The target is an acyl carrier protein from Streptomycetaceae, one of the small helical proteins that hold growing acyl chains during biosynthesis. The site lies along one of its helices, where exposed hydrophobic side chains are bordered by acidic ones. In this document, structures and effects on binding are inferred by computation, and none has been observed.

The target sequence is: MTDSHSVLFTDLRAILVEELRFPAAQITPTAPVHDLEFDSLARMELSVALEHRLGICVLPETLHAVETLHDIITLVQVAMTPSAPPAGDPE

The starting design, a 92-residue minibinder, is: MSARARRLLRRIITVLRRIIRYIKNGSRRRLKTLAYRAIFDAVAEFLGDDPDDDIVEDIFEAIKEEFADEDPFDAEAFDAFERDYFDFRESR

In silico complex, binder last:
Amino acid sequence: MTDSHSVLFTDLRAILVEELRFPAAQITPTAPVHDLEFDSLARMELSVALEHRLGICVLPETLHAVETLHDIITLVQVAMTPSAPPAGDPE
Amino acid sequence: MSARARRLLRRIITVLRRIIRYIKNGSRRRLKTLAYRAIFDAVAEFLGDDPDDDIVEDIFEAIKEEFADEDPFDAEAFDAFERDYFDFRESR
């Protein structure tokens, strides 16, 4: 079905909490990134973790533009879609 | 070095250690360049636009000391970014 979004959010939550040490209570799909310490180092850490864990390329510059954690899931879904261009490169 | 600067340094070391492990597994050299740029941005974000040069120099030296024996850490490339950082600040 369309549960891939919630499966991906579960993976993202695990990365943010377990690897990047964000407080688990703050990690919800609607969480604004400005309420988190989502600075340049955190964006680089997430970019590396996404590449290592999921094999996708999501650049830190692309992560800079997100407003909520849901936006990150959208970028990840686009990057994992084999026939679609990368996020931020519309055709 | 202030408590804020020590917290920043610890985060930088954590990030670089992860990136170096990834590079050792055959990753792209571009991640190293992006990581060094992220360090530059983090200094400005965390310490402000004009931190004391001594504090920034201590941070950069601690990074080089921490990773001196790590082959994927390219000290010459890092020195080039360090030089660019100080040249950029001086030119404003």

The binder meets the site with its first two helices. Its I12, V15 and A42 surround target L41, while its I19, L34 and A38 cover target M44. Around this core, binder R11 and R18 form salt bridges with target D39 and E45 respectively, and binder Y22 rests against target H52. Each step makes substitutions in the reference, the best design so far, which at first is this starting design.

The first step, D41->A/A80->E, leaves predicted affinity essentially unchanged, and the reference stays. Binder position 41, on helix 2, only grazes target S40 as either aspartate or alanine, and position 80, on helix 4, makes no lasting contact. Binder R30 picks up a contact with target C57, to no evident benefit.

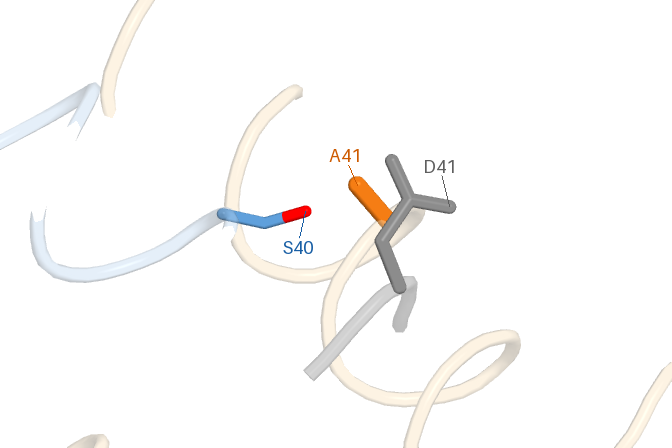
Binder D41->A beside target S40, with the old side chain in gray, the new one in orange and target residues in blue. These views use one predicted model apiece and draw its polar contacts as dashes; the description keeps to bonds found in a majority of the models.

With I12->E/L31->I, the design underperforms badly in silico and is dropped. It cannot be docked with confidence, so only the old contacts can guide us. Binder I12, on helix 1, lies against target L41, whereas binder L31, on helix 2, only brushes target E51. A carboxylate beside a leucine, on an already acidic surface, is the likelier problem, though the two substitutions are not tested separately.

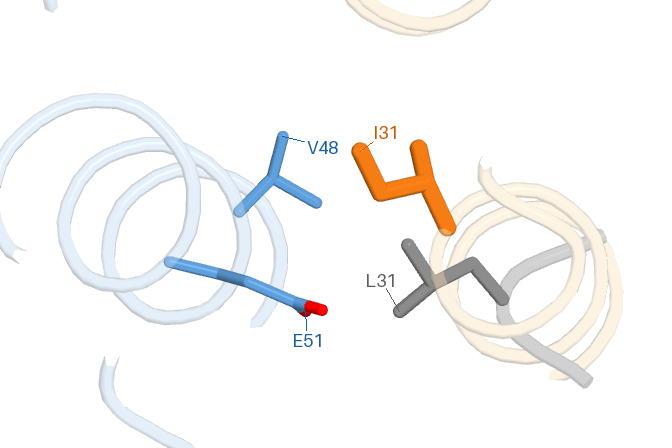
Binder L31->I, with target V48 and E51.

Next comes I19->T/A42->Q, for which predicted affinity is higher, and both substitutions enter the reference. Binder A42, on helix 2, touched only target L41. Glutamine keeps that contact and hydrogen bonds to target D39 and to the backbone of target S40 and L41, while binder E45 gives up its own bond to that backbone. A neutral amide suits this spot because it can both donate and accept hydrogen bonds without adding charge. On helix 1, the smaller T19 keeps target M44 but loses V48. The glutamine is the more plausible source of the gain, although the pair is judged together.

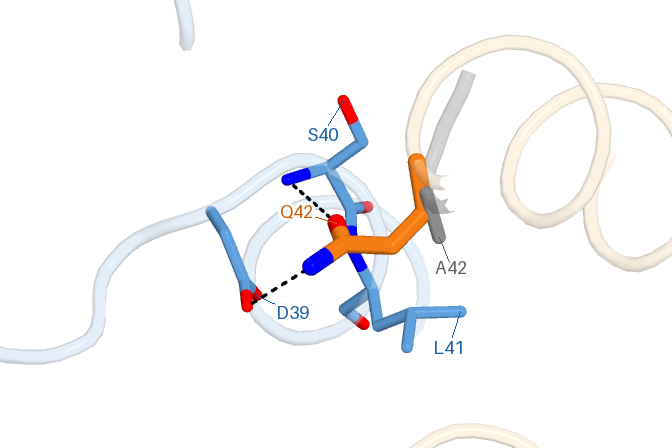
Binder A42->Q, with target D39, S40 and L41.

R11->P/A38->K is predicted to bind much more weakly, yields no reliable model of the complex, and is not kept. Either substitution could be responsible. Proline removes the salt bridge from binder R11 to target D39 and is apt to distort helix 1. Lysine puts a long, charged side chain on helix 2 where a methyl group sat against target L41 and M44.

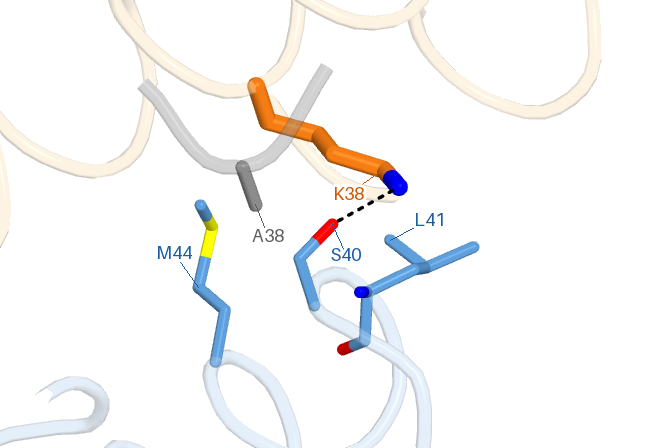
Binder A38->K, with target S40, L41 and M44.

For L31->Y/Q42->W, predicted affinity is far lower, and the reference is unchanged. The binder's placement becomes uncertain. In the reference, binder L31 lies against target V48, and binder Q42 makes its hydrogen bonds around target D39. A bulky indole is unlikely to reproduce the amide's bonds, but this step alone cannot clear the tyrosine.

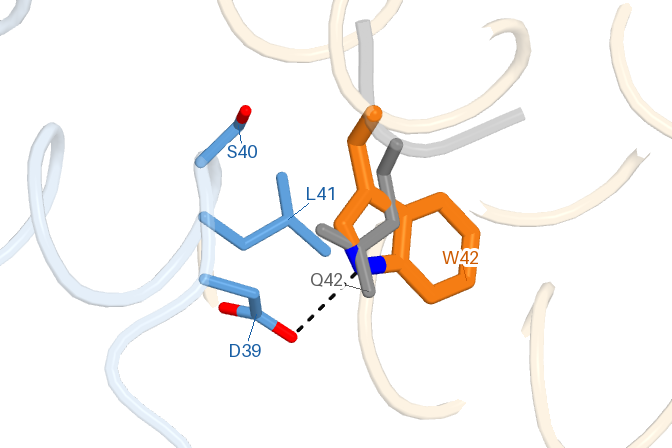
Binder Q42->W, with target D39, S40 and L41.

The pair R18->M/R30->W underperforms in silico and is set aside. Binder R18, on helix 1, had a salt bridge to target E45 and a hydrogen bond to the backbone of target E19. Methionine instead lies across target E45, V48 and A49. In the binder's loop, W30 settles on target C57, where the arginine had only skimmed target L59. Binder T19 also loses target M44. The added nonpolar contact seemingly fails to repay the loss of a charge pair on this acidic surface.

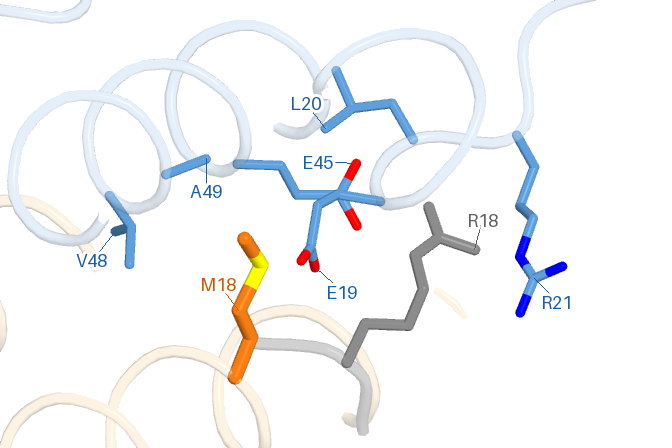
Binder R18->M, with target E19, L20, R21, E45, V48 and A49.

L31->R/Q42->H gives a much lower predicted affinity and is discarded, with no trustworthy arrangement of the two chains. Arginine brings charge to where binder L31 met target V48. Histidine is polar, but its rigid ring probably cannot reach target D39 and the adjoining backbone as glutamine does. Both designs that replace Q42 with a ring have fared badly, though both also alter position 31.

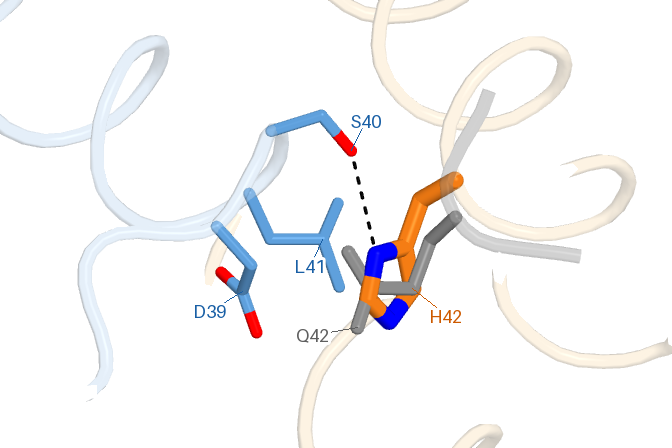
Binder Q42->H, with target D39, S40 and L41.

The design carrying Y22->L/L31->Y outperforms the reference in silico and replaces it. Binder Y22, on helix 1, had hydrogen bonded to target E19 and touched target V48, A49 and H52. Leucine fits against target V48, E51 and H52. Binder Y31 leaves the leucine's contact with target V48 to lie along target E51 and hydrogen bond to it, a natural role for a ring bearing a hydroxyl. The binder shifts on the target, so that its V15 and L34 gain target M44 while its T19 loses it. The benefit may lie in this reseating as a whole. Since Y31 is accommodated here, suspicion for the earlier L31->Y/Q42->W result falls mainly on the tryptophan.

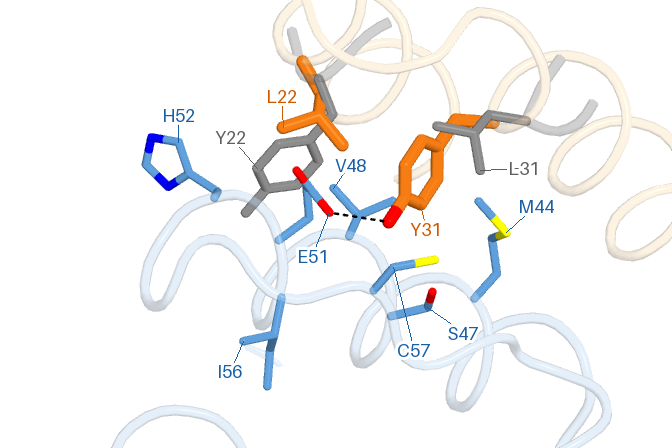
Binder Y22->L/L31->Y, with the old binder laid onto the new pose, beside target M44, S47, V48, E51, H52, I56 and C57.

With P72->E/F81->Y, the binder is predicted to bind more tightly, and this becomes the reference. Neither position holds a contact with the target before or after: 72 is in a binder loop and 81 is on helix 4. A salt bridge does appear elsewhere, between binder R7 and target E37. It may contribute, but the contacts do not show how these distant substitutions would bring it about.

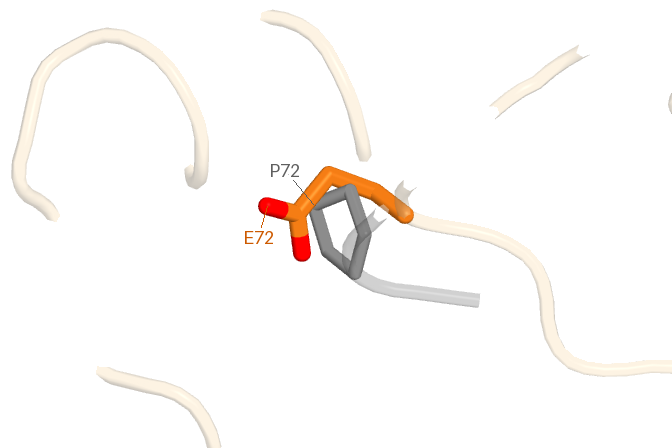
Binder P72->E, with no target residue near enough to be drawn.

Predicted affinity is higher with A44->G/Y85->F, and both are carried forward. Binder positions 44, on helix 2, and 85, on helix 4, make no steady contact with the target in either design. The interface offers no explanation, and since glycine usually destabilizes a helix, I would draw no general rule from this.

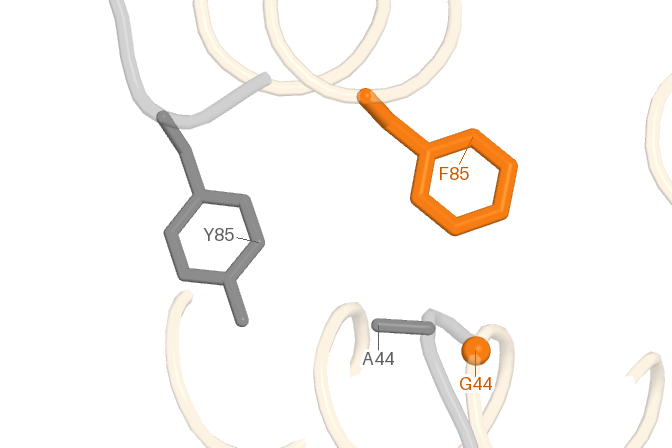
Binder A44->G/Y85->F, with no target residue within drawing distance.

R28->E/A38->L underperforms by a wide margin in silico, so the reference stands. Binder R28, in the loop after helix 1, had only a glancing contact with target E91, and glutamate has none that lasts. At binder position 38, alanine touched target M44, and leucine spreads over target S40, M44 and P60. Meanwhile binder I12 loses target L41 and binder A35 loses target M44, and a new salt bridge from binder R37 to target E61 does not rescue the design. The leucine may act as a wedge in a closely fitted core, which would also agree with the result for lysine here.

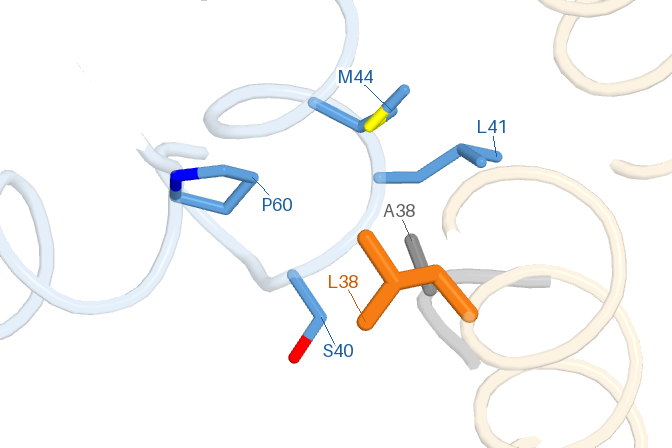
Binder A38->L, with target S40, L41, M44 and P60.

The substitutions R18->E/Q42->E give a lower predicted affinity and are not adopted. Binder E18 finds hydrogen bonds to target H52, but the salt bridge to target E45 is gone. Binder E42 has nearly the shape of glutamine and keeps the bond to the target S40 backbone, yet it loses those to target D39 and the L41 backbone and sets its negative charge next to D39. Binder R28 gains a salt bridge to target E51. Both substitutions make the binder more acidic against an acidic site, which probably explains the decline.

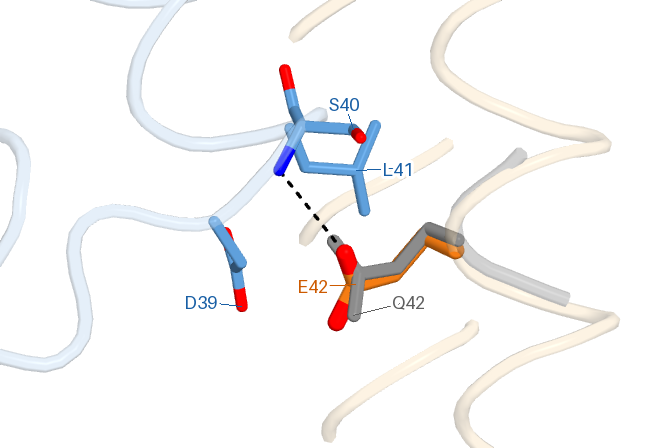
Binder Q42->E, with target D39, S40 and L41.

D69->G/D71->E performs about as well as the reference in silico and does not displace it. Both positions are in a binder loop with no lasting hold on the target. Binder R30 loses its contact with target E91, apparently at little cost.

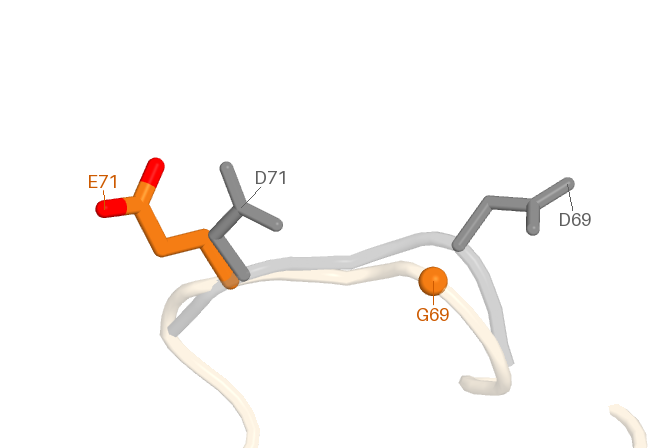
Binder D69->G/D71->E, with no target residue close enough to be shown.

After L22->Y/D41->E, the design is predicted to bind far more weakly and is left behind. The restored binder Y22 touches target V48 and H52 but not E51. Binder Y31 loses its hydrogen bond to target E51 and moves onto target M44, S47 and V48, while binder V15 loses M44. This suggests that Y31 needs the smaller leucine as its partner. Binder E41 gains a hydrogen bond to target S40, which the aspartate only grazed, but it also extends a carboxylate toward the acidic end of the site and may share the blame.

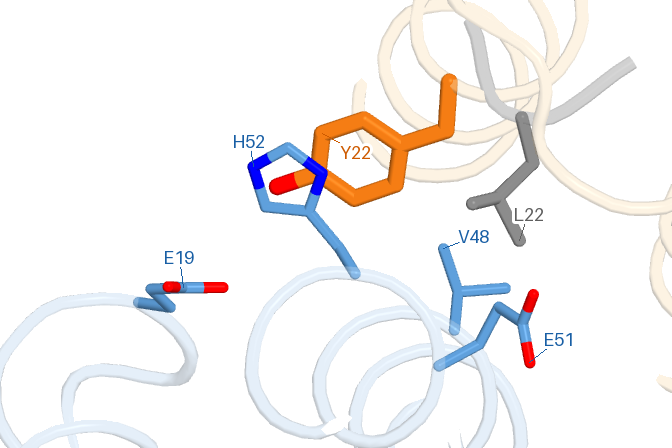
Binder L22->Y, with target E19, V48, E51 and H52.

N25->D/R28->P makes no clear difference to predicted affinity, and the reference is retained. Binder N25, at the end of helix 1, and R28, in the following loop, only brushed target H52 and E91 respectively, and their replacements make no steady contact. Binder S27 gains a hydrogen bond to target E51 as binder R30 loses target E91. R28 thus seems dispensable, which points further toward the leucine in R28->E/A38->L.

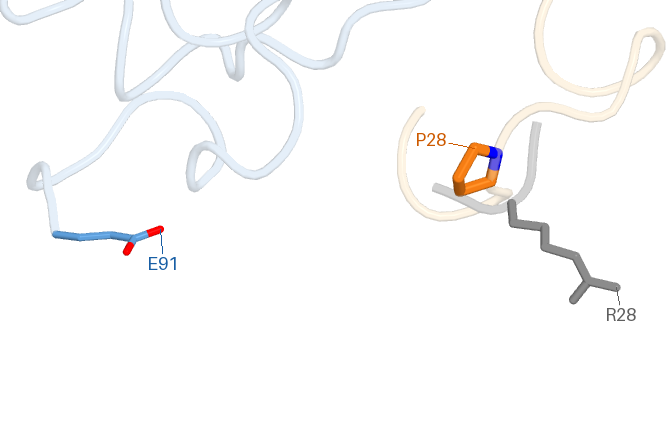
Binder R28->P, with target E91.

With L22->G/R29->D, predicted affinity is lower, and neither substitution is kept. Glycine gives up the packing of binder L22 against target V48 and E51 and scarcely reaches H52. Binder I23 and Y31 move onto target V48, and I23 onto E51 as well, but apparently do not make up the loss. Binder position 29, in the loop, has no steady contact either way, so the missing leucine is the likelier cause.

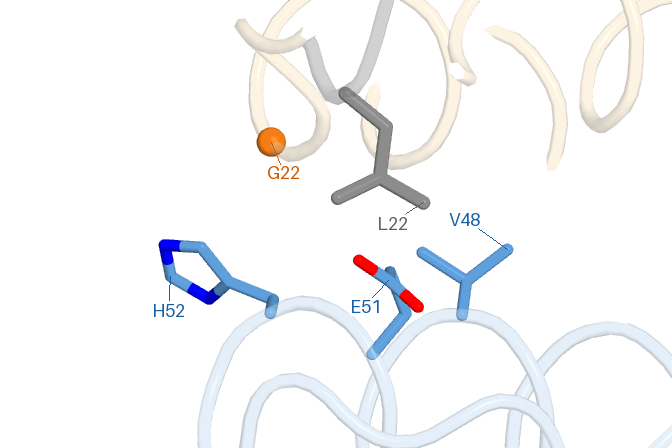
Binder L22->G, with target V48, E51 and H52.

The best design overall is therefore the reference reached with A44->G/Y85->F, which also carries I19->T/A42->Q, Y22->L/L31->Y and P72->E/F81->Y. Its predicted affinity is far higher than that of the starting design, and its interface is modelled with confidence.

Its sequence is: MSARARRLLRRIITVLRRTIRLIKNGSRRRYKTLAYRAIFDQVGEFLGDDPDDDIVEDIFEAIKEEFADEDEFDAEAFDAYERDFFDFRESR

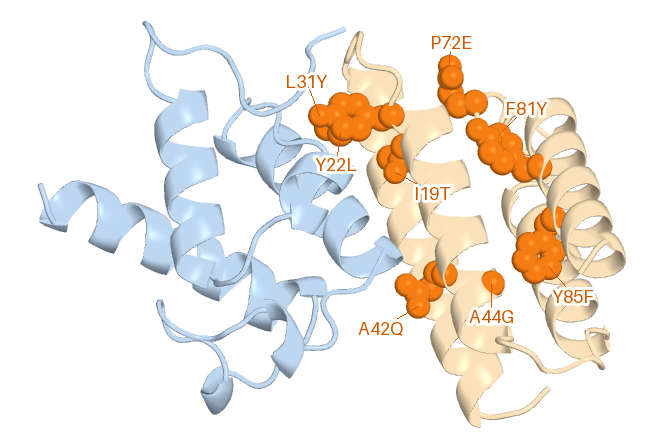
The final complex, with the target in pale blue, the binder in pale orange and side chains that differ from the start as orange spheres.

For this target, the predictions favor a closely fitted nonpolar core over target L41 and M44, supplied by binder I12, V15 and L34, with small alanines at 35 and 38. Around it they favor arginines at binder positions 7, 11 and 18, facing target E37, D39 and E45. At one end, a neutral glutamine at binder position 42 bonds to target D39 and the backbone beyond it. At the other, binder L22 fits against target V48, E51 and H52, paired with binder Y31, which hydrogen bonds to target E51.

The predictions disfavor acidic residues at binder positions 12, 18 and 42, larger side chains at 38, rings at 42, proline at 11 in helix 1, and either glycine or tyrosine at 22 alongside Y31. All of these are inferred from paired substitutions, so each is less certain than the overall pattern: a snug hydrophobic center, edged with positive charges and neutral hydrogen bond donors.